The target was Excinuclease ABC subunit C from Actinomycetes, in a sequence that may be only one domain of it.

Target sequence: MAFVYILECSDGSLYTGSTDRDVEHRVWQHNHDDAWAANHTRRHRPVNLVWCASVPDAGRAFALEKQIQGWSRAKKLALIDGRLEDLPALSRSRSGQTP

Starting nanobody, numbered straight along the chain as shown: QVQLVESGGGSVQAGGSLRLSCAASGYLSDILFAAWFRQAPGKGDERVAVILIIAGLTNYADSVKGRFTISQDNAKNTVYLQMNSLKPEDTALYYCASEELGRPDDEDLNWGQGTQVTVSS

The predicted pose of the binder on its target:
Amino acid sequence: MAFVYILECSDGSLYTGSTDRDVEHRVWQHNHDDAWAANHTRRHRPVNLVWCASVPDAGRAFALEKQIQGWSRAKKLALIDGRLEDLPALSRSRSGQTP
Amino acid sequence: QVQLVESGGGSVQAGGSLRLSCAASGYLSDILFAAWFRQAPGKGDERVAVILIIAGLTNYADSVKGRFTISQDNAKNTVYLQMNSLKPEDTALYYCASEELGRPDDEDLNWGQGTQVTVSS
């Protein structure tokens, strides 16, 4: 069992990470632990957890983390806000293919 | 690439129920999300329901909320759309789409060919 999470940083930026451990402890590290925080989150504290999900294993967590990192801000916000219906439209617009 | 095959369409009287199936050629655990769309004759596509498979989160178009339920069966690698309290306005070609986990953003969706649903008054 692993987790993928999104943090909102003090400058309004969104940081995506994953962990096989407790998400709340990982958020604490980002806010308080200079050795284990990411450079971006350390420089833009405080950071707040705005989304997380459990996934079956670390490999899938890494894949989802990297995929979300590549999303537009609009697509990330759709996920954070629970507007799941917007995800396919934001993906499909490039191909235009439908049955 | 994942291939999707829909089934379960047909004709039904208003007020009736149907369950649509979207069978995937691979594991659902390798799919980020799946969605059901519908297209009535002469109209554009309408997004009906979405399931974020990796997390099990769902959402619905307002026109079907409370009547339709999207679900998944990981053992059968199938996504379902349970349609209850059907109305003539629900008549459409229903088709599913998915995005694979681990794919770059803005990649094409995988599309099924669709299954016809006809609701008579």
């Amino acid at each position: 069992m692993a987790f993928v999470y999104i943090l909102e940083c003090s400058d309004g930026s969104l940081y995506t990470g994953s962990t096989d451990r407790d998400v709340e402890h990982r958020v604490w590290q980002h806010n308080h632990d200079d050795a284990w925080a990411a450079n971006h989150t350390r420089r833009h504290r405080p950071v707040n957890l705005v989304w997380c999900a459990s996934v079956p294993d670390a490999g899938r967590a890494f894949a989802l983390e990297k995929q979300i990192q590549g999303w537009s801000r609009a697509k990330k916000l759709a996920l954070i806000d629970g507007r799941l219906e917007d995800l396919p439209a934001l993906s499909r617009s490039r191909s235009g293919q439908t049955p | 690439q994942v291939q999707l095959v829909e089934s379960g369409g047909g004709s039904v009287q208003a007020g009736g129920s149907l369950r649509l199936s979207c069978a995937a050629s691979g594991y659902l655990s390798d799919i980020l999300f799946a969605a059901w769309f519908r297209q009535a004759p002469g109209k554009g596509d309408e997004r009906v329901a979405v399931i974020l498979i990796i997390a099990g989160l769902t959402n619905y178009a307002d026109s079907v909320k409370g009547r339709f339920t999207i679900s998944q069966d990981n053992a059968k690698n199938t996504v379902y759309l349970q349609m209850n309290s059907l109305k003539p306005e629900d008549t459409a070609l229903y088709y599913c789409a998915s995005e694979e986990l681990g794919r770059p953003d803005d990649e094409d969706l995988n599309w099924g060919q669709g299954t016809q649903v006809t609701v008579s008054s």

Every structure and every change in binding described here was computed, the changes being read from a prediction model's own rating of each variant's interface; nothing was measured.

## Variant 1: Leu101Ser/Asp106Asn

With Leu101Ser/Asp106Asn introduced, the affinity of the binder for the target was predicted to fall, so the starting design stayed as the incumbent, the best design so far. Both residues sit in CDR3. Leu101 had rested against target Leu64, while Asp106 had no steady partner. The variant's pose was too uncertain to read new contacts. Serine is small and polar, so it probably suited greasy Leu64 less well, though the edits were not separated.

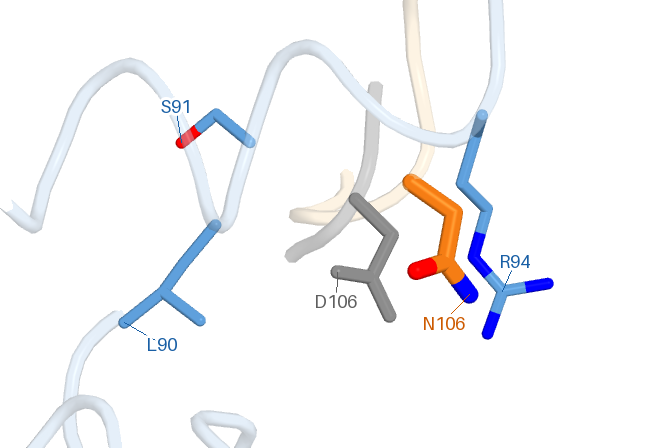
This close-up shows Asp106Asn laid onto the earlier design's pose, with the old side chain in gray, the new one in orange and target residues Leu90, Ser91 and Arg94 in blue. Dashes in these pictures mark polar contacts in a single prediction; a bond that most other predictions lack is treated as absent in the text.

## Variant 2: Val50Trp/Asn59Asp

Val50Trp/Asn59Asp is worth a look, because it was predicted not to move binding to the target; the incumbent was kept. In CDR2, Val50 had touched target Leu84, and Trp50 spread over Leu84, Glu85 and Leu90. Asn59 had hydrogen-bonded to Glu85 and the backbone of Gly82; Asp59 kept only its packing against Leu84. Aspartate and Glu85 are both negative, which may be why that bond went. The wider tryptophan contact could have offset the loss.

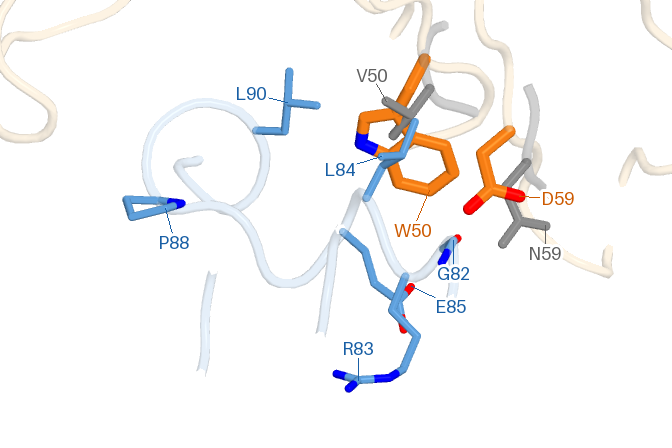
This close-up shows Val50Trp and Asn59Asp beside target residues Gly82, Arg83, Leu84, Glu85, Pro88 and Leu90.

## Variant 3: Leu52Tyr/Asp108Leu

The Leu52Tyr/Asp108Leu variant's affinity for the target was estimated to be far lower than that of the incumbent, which stayed in place. Leu52, in CDR2, had made only marginal contact with target Trp51 and Leu79. Asp108, in CDR3, had lain at the edge of Arg94 and Ser95. No reliable pose emerged for the variant. Leucine cannot offer Arg94 a negative charge, which may have contributed, but the pair leaves the blame unassigned.

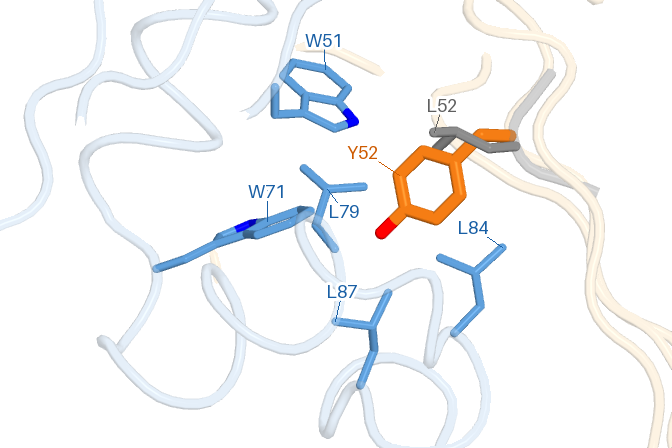
This close-up shows Leu52Tyr near target residues Trp51, Trp71, Leu79, Leu84 and Leu87.

## Variant 4: Leu52Phe/Asp105Leu

The Leu52Phe/Asp105Leu variant's grip on the target was predicted to be looser than before, and the incumbent did not change. Leu52 had again offered only light contact with Trp51 and Leu79, whereas Asp105, in CDR3, had formed a salt bridge with target Lys75. Uncharged leucine cannot make that bridge. Whether its loss caused the drop is unclear, since the new pose was not trustworthy and position 52 changed too.

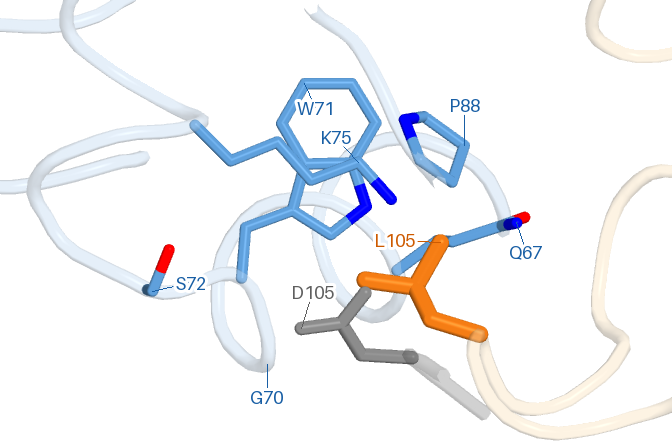
This close-up shows Asp105Leu near target residues Gln67, Gly70, Trp71, Ser72, Lys75 and Pro88.

## Variant 5: Leu57Ile/Asp106Tyr

With Leu57Ile/Asp106Tyr introduced, the affinity of the binder for the target was predicted to hold steady, and the incumbent was retained. At the end of CDR2, Leu57 had grazed target Leu84; Ile57 settled against it more firmly. Position 106 had no steady contact before or after, even with a large aromatic ring. Elsewhere, binder Leu109 gained contact with Pro88. Isoleucine and leucine are alike in size and greasiness, so a small effect there is plausible.

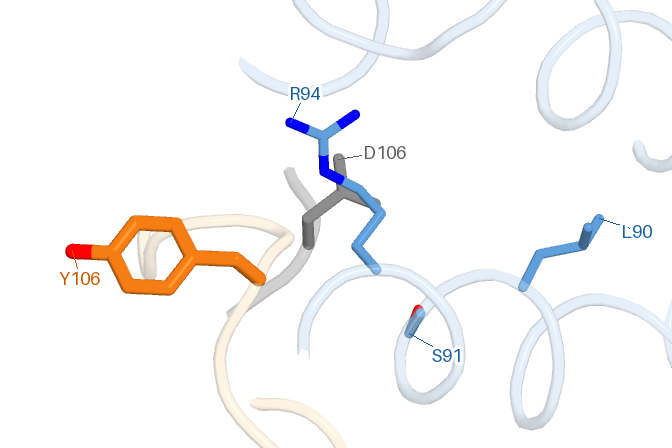
This close-up shows Asp106Tyr near target residues Leu90, Ser91 and Arg94.

## Variant 6: Ile53Leu/Asp108Glu

Ile53Leu/Asp108Glu is worth a look, because it was predicted to leave binding to the target about where it was; the incumbent stood. Residue 53, in CDR2, lacked a steady target contact in both designs. Asp108 had brushed Arg94 and Ser95, and Glu108 held neither steadily, while Leu109 gained contact with Pro88. Both edits were conservative, one keeping a greasy side chain and the other a negative charge, which may explain the small effect.

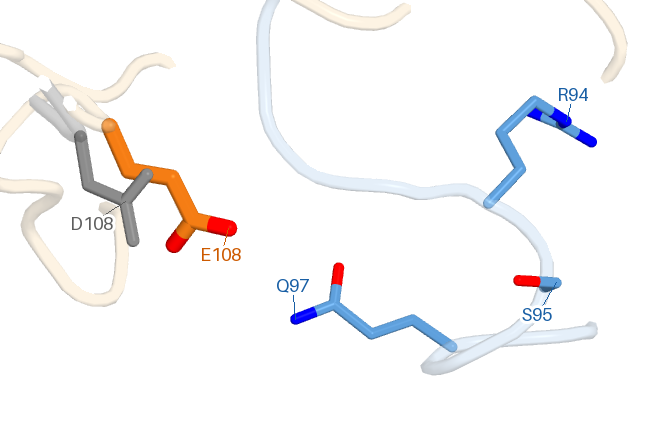
This close-up shows Asp108Glu near target residues Arg94, Ser95 and Gln97.

## Variant 7: Glu100Arg/Asp106Ala

The Glu100Arg/Asp106Ala variant's affinity for the target was estimated to be close to that of the incumbent, which was not replaced. In CDR3, residue 100 made slight contact with target Gln67 whether it was glutamate or arginine. Residue 106 again had no steady partner. Gln67 is uncharged, so reversing the charge beside it probably had little to disturb.

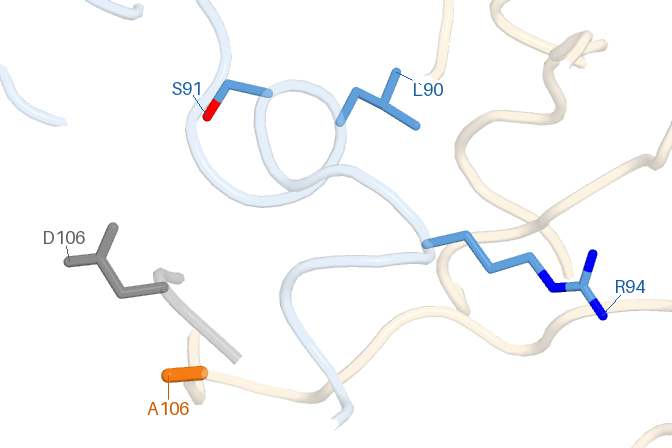
This close-up shows Asp106Ala near target residues Leu90, Ser91 and Arg94.

## Variant 8: Val50Gly

The Val50Gly variant's grip on the target was predicted to be tighter than before, and it became the new incumbent. Val50 had packed against Leu84; Gly50 only skimmed Leu84 and Glu85. In exchange, three CDR1 residues gained contacts: Leu32 with Leu64, Phe33 with Lys75, and Ala35 with Pro88. Arg47 lost its hydrogen bond to the backbone of Glu85. Glycine's small size may have let CDR1 sit closer.

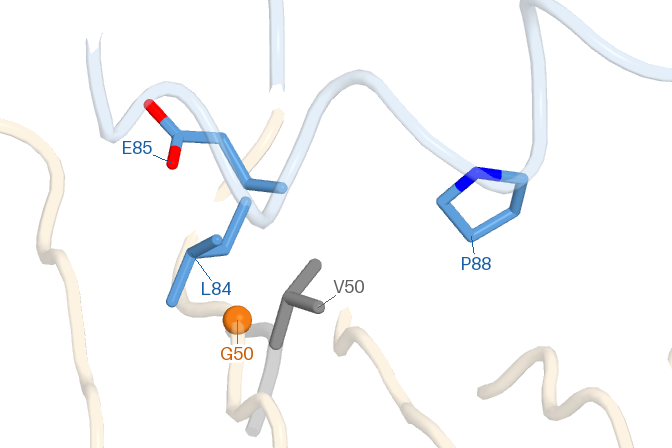
This close-up shows Val50Gly near target residues Leu84, Glu85 and Pro88.

## Variant 9: Ala97Trp/Arg103Ile

With Ala97Trp/Arg103Ile introduced, the affinity of the binder for the target was predicted to fall, leaving the Gly50 design as the incumbent. Both CDR3 positions kept their main partners: residue 97 still met Pro88, and residue 103 still hydrogen-bonded to Gln67 through its backbone. The losses came nearby, where Asp105 left Trp71 and Leu109 left Pro88. Tryptophan is far larger than alanine and may have crowded its neighbors.

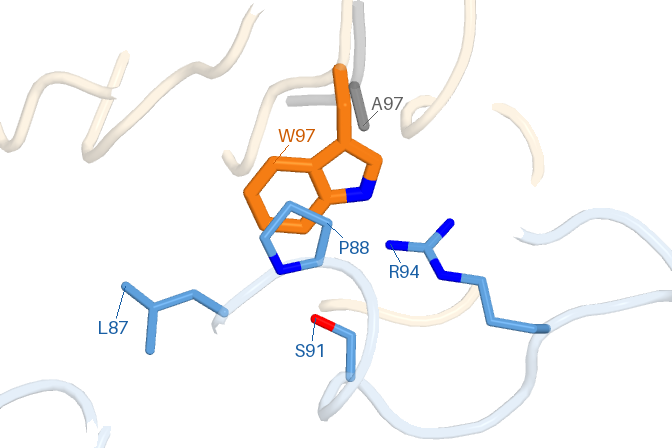
This close-up shows Ala97Trp near target residues Leu87, Pro88, Ser91 and Arg94.

## Variant 10: Gly50Val/Ile54Asp

Gly50Val/Ile54Asp is worth a look, because it was predicted to impair binding to the target; the incumbent remained. Val50 packed against Leu84 and Pro88. Asp54, also in CDR2, gave up Val55 but gained a salt bridge with Arg60. Arg47, Glu99 and Leu101 picked up contacts as well. Yet the three CDR1 contacts that had arrived with Gly50 all disappeared, which fits the idea that a small residue at 50 makes room for them.

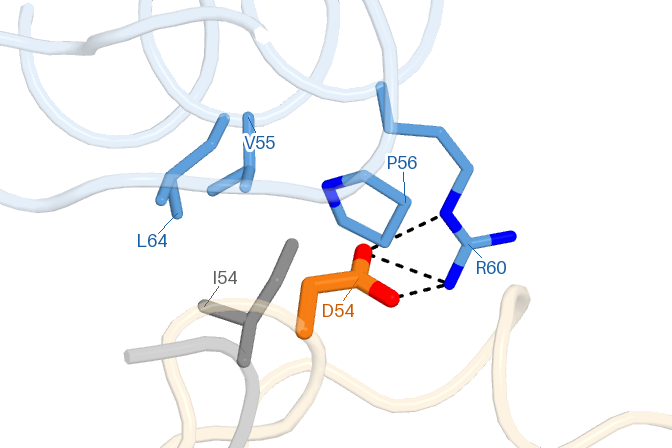
This close-up shows Ile54Asp near target residues Val55, Pro56, Arg60 and Leu64.

## Variant 11: Leu52Ile/Asn59Lys

The Leu52Ile/Asn59Lys variant's affinity for the target was estimated to be far lower than that of the incumbent, which was kept. Leu52 had packed against Trp51 and Leu84, and Asn59 had hydrogen-bonded to Glu85 and the backbone of Gly82. The new pose was too doubtful to show what replaced them. Lysine's positive charge should have suited Glu85, so charge alone does not account for the result.

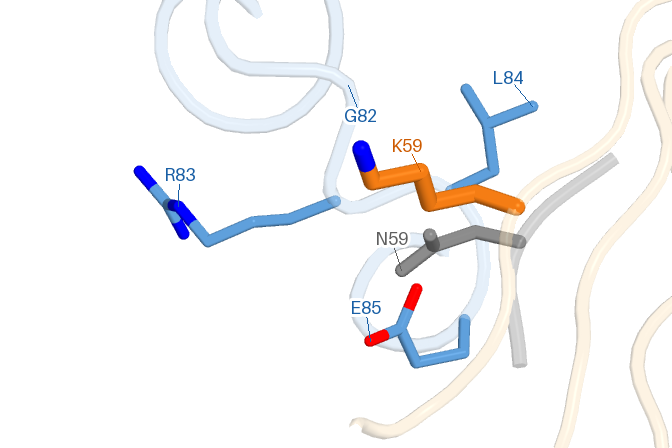
This close-up shows Asn59Lys near target residues Gly82, Arg83, Leu84 and Glu85.

## Variant 12: Ile54Gln/Asp105Ser

The Ile54Gln/Asp105Ser variant's grip on the target was predicted to be much looser than before, and the incumbent held its place. Ile54 had packed against Val55 and Arg60, while Asp105 had touched Trp71 and bridged to Lys75. Serine carries no charge to keep that bridge. Still, with no dependable pose and two edits at once, the contacts cannot say which change mattered.

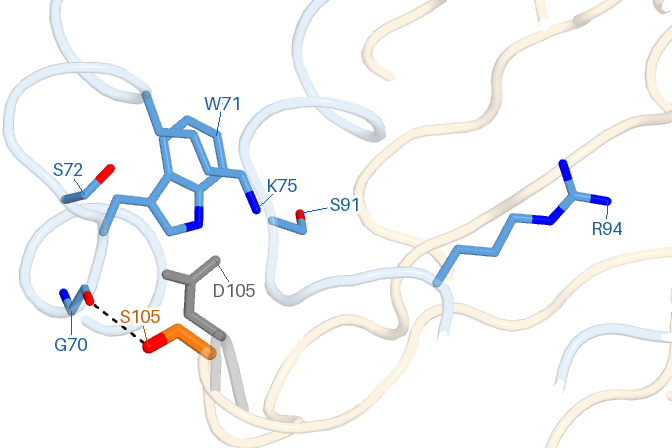
This close-up shows Asp105Ser near target residues Gly70, Trp71, Ser72, Lys75, Ser91 and Arg94.

## Variant 13: Arg103Leu

With Arg103Leu introduced, the affinity of the binder for the target was predicted to fall, and the incumbent was unchanged. Arg103 had hydrogen-bonded to Gln67 through its backbone; Leu103 merely grazed that residue. Leu32, Leu52 and Ala97 lost contacts with Leu64, Leu84 and Pro88 respectively, while Ile54 gained Leu64 and Glu99 gained a hydrogen bond to Ser91. This was a single edit, so the drop belongs to it, but the mixed contacts do not reveal a clear cause.

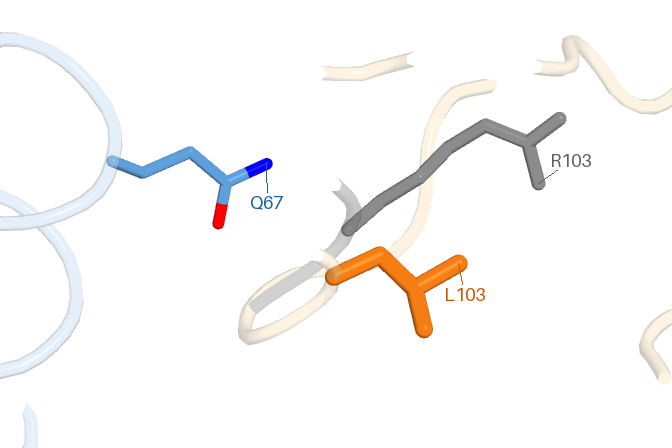
This close-up shows Arg103Leu near target residue Gln67.

## Variant 14: Phe33Val/Leu109Arg

Phe33Val/Leu109Arg is worth a look, because it was predicted not to shift binding to the target; the incumbent carried on. Phe33 had covered Trp71, Lys75, Leu87 and Pro88, and the smaller Val33 kept only the last two. Leu109 had packed against Pro88 and Ser91, while Arg109 ended up near Lys75, a like charge. Glu99 gained a hydrogen bond to Trp71, but several other contacts went. The contacts do not explain why the prediction held level.

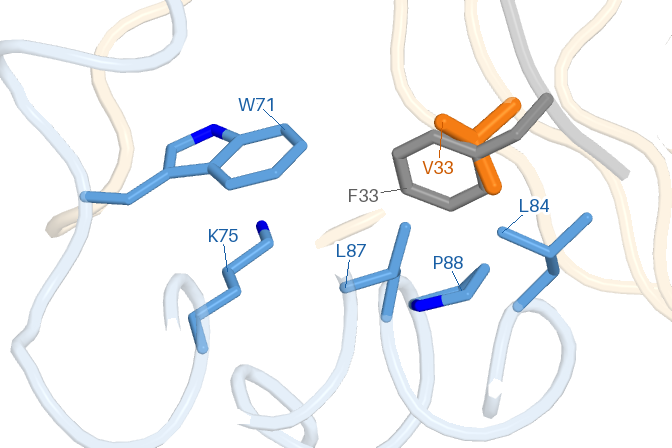
This close-up shows Phe33Val near target residues Trp71, Lys75, Leu84, Leu87 and Pro88.

## Variant 15: Asn59Ser/Asp105Glu

The Asn59Ser/Asp105Glu variant's affinity for the target was estimated to be higher than that of the incumbent, so it took over that role. Ser59 hydrogen-bonded to the backbone of Gly82, Leu84 and Glu85, and to the Glu85 side chain. Glu105 kept the bridge to Lys75 but lost Trp71, and Arg103 lost its backbone bond to Gln67. Serine's small, polar side chain seems well suited to this stretch of backbone, though the edits were not tested apart.

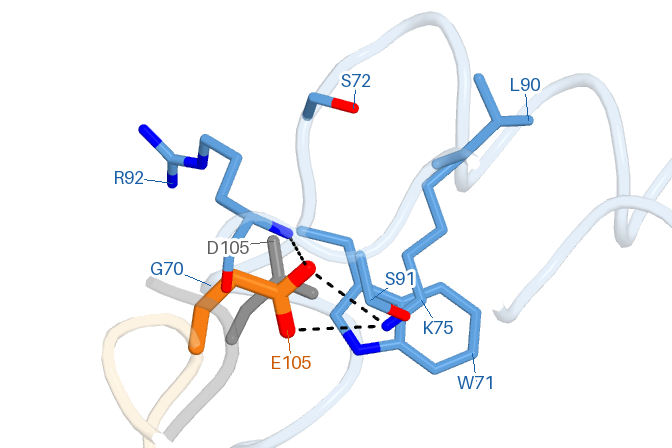
This close-up shows Asp105Glu near target residues Gly70, Trp71, Ser72, Lys75, Leu90, Ser91 and Arg92.

## Variant 16: Ala35His/Gly102Asn

The Ala35His/Gly102Asn variant's grip on the target was predicted to be much looser than before, and the Ser59/Glu105 design stayed the incumbent. Residue 35 still met Pro88, and residue 102 still bonded to Gln67 through its backbone, but the whole pose shifted. Leu32 lost Leu64, Phe37 lost Pro88 and Arg47 lost its packing against Asp86. Histidine is bulkier and more polar than alanine, which may have strained this snug spot.

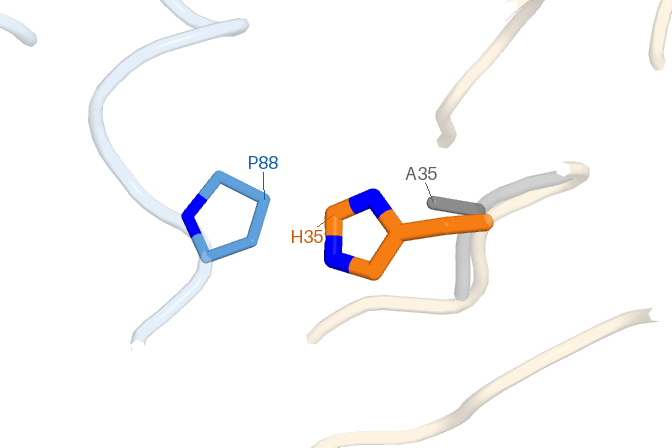
This close-up shows Ala35His near target residue Pro88, with the old binder laid onto the new pose.

## Variant 17: Phe33Tyr/Arg103Lys

With Phe33Tyr/Arg103Lys introduced, the affinity of the binder for the target was predicted to fall sharply, and the incumbent was retained. Phe33 had packed against Lys75, Leu87 and Pro88; in a shifted pose, Tyr33 met only Leu90. Lys103 gained a backbone hydrogen bond to Gln67, and Ser29 gained contacts with Arg60, but Leu32, Ala35 and Phe37 all lost theirs. Tyrosine's added hydroxyl may have fitted poorly in a mostly greasy pocket.

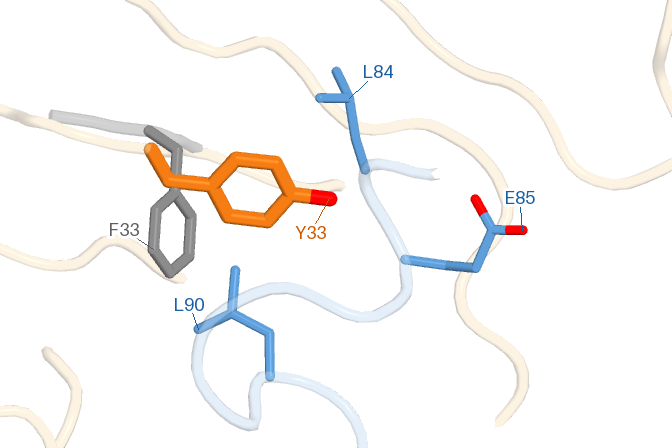
This close-up shows Phe33Tyr near target residues Leu84, Glu85 and Leu90, with the old binder laid onto the new pose.

## Variant 18: Ile54Gln/Glu105Gly

Ile54Gln/Glu105Gly is worth a look, because it was predicted to improve binding to the target by a large margin, and it became the incumbent. Gln54 exchanged Val55 for Leu64 and hydrogen-bonded to Arg60, a partner that suits its polar side chain. Gly105 gave up the bridge to Lys75. Glu99 gained Trp71, Arg103 regained its backbone bond to Gln67, and Pro104 reached Lys66. Gln54 had also appeared in the much weaker Ile54Gln/Asp105Ser variant, so it cannot claim the gain alone.

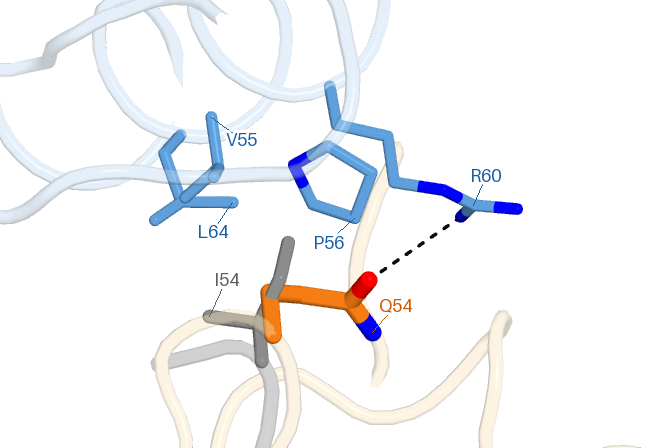
This close-up shows Ile54Gln near target residues Val55, Pro56, Arg60 and Leu64.

## Variant 19: Ser29Gly/Gly50Ser

The Ser29Gly/Gly50Ser variant's affinity for the target was estimated to be far lower than that of the incumbent, which was kept. Ser29, in CDR1, had bonded to Arg60 through its backbone, and Gly29 made no steady contact. Ser50 packed against Leu84, but Leu32 lost Trp71, and Phe33 lost both Trp71 and Lys75. As with Val50, a larger residue at 50 came with weaker CDR1 packing, perhaps through crowding.

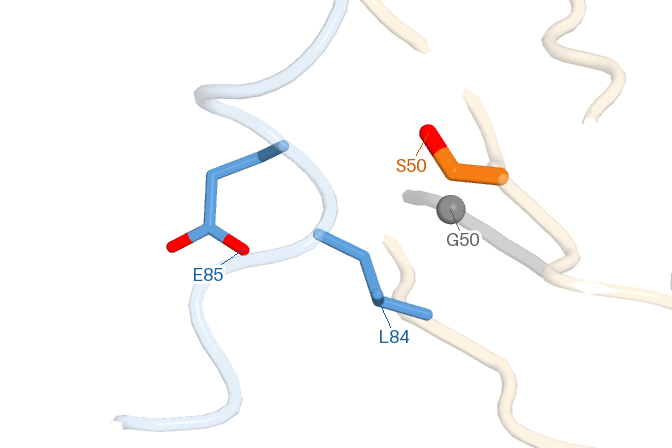
This close-up shows Gly50Ser near target residues Leu84 and Glu85.

## The best design

The Ile54Gln/Glu105Gly variant finished as the best of the series, with a large predicted gain over the start. It differs from the starting design by Val50Gly, Ile54Gln, Asn59Ser and Asp105Gly.

Final sequence: QVQLVESGGGSVQAGGSLRLSCAASGYLSDILFAAWFRQAPGKGDERVAGILIQAGLTSYADSVKGRFTISQDNAKNTVYLQMNSLKPEDTALYYCASEELGRPGDEDLNWGQGTQVTVSS

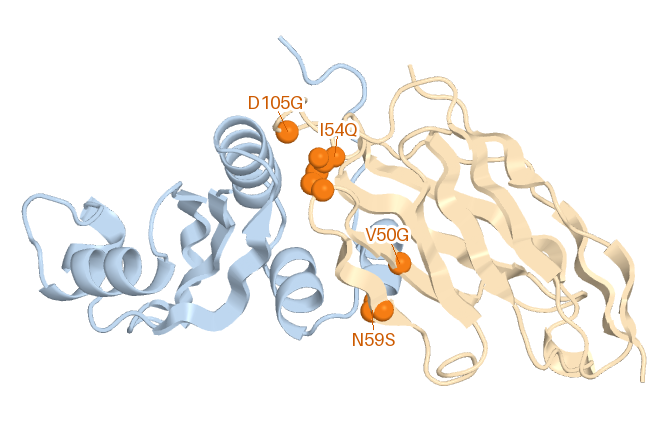
The whole final complex is shown with the target in pale blue, the binder in pale orange and the side chains that differ from the start as orange spheres.

## What this target wants from a binder

The predictions favor a greasy CDR1 surface, with Leu32, Phe33 and Ala35 set against the target's Leu64, Trp71, Leu87 and Pro88. Position 33 tolerated valine in one pair, but tyrosine came with a large loss in another.

Position 50 is best kept tiny. Glycine helped on its own, and both later returns to a larger residue, each in a pair, scored worse. Position 59 seems to want a small, polar side chain that can reach the backbone from Gly82 to Glu85. Position 54 can use glutamine to engage Arg60, though its benefit depended on its setting or its partner edit. Leu52 is best left alone, since tyrosine, phenylalanine and isoleucine all accompanied losses.

In CDR3, the backbone of residues 100 to 103 and 106 lines up along Gln67 in the final model. Arg103 is worth keeping, as leucine alone weakened the prediction. Acidic Glu99 and Glu107 face Lys75, but neither was tested. A charge at 105 is not essential: the best design has glycine there, despite earlier losses when leucine or serine replaced aspartate in pairs. Position 106 looks forgiving, having accepted tyrosine and alanine without a predicted change.

What to avoid, then, is bulk at 50, added polarity at 33, and the assumption that one new salt bridge will repay lost packing.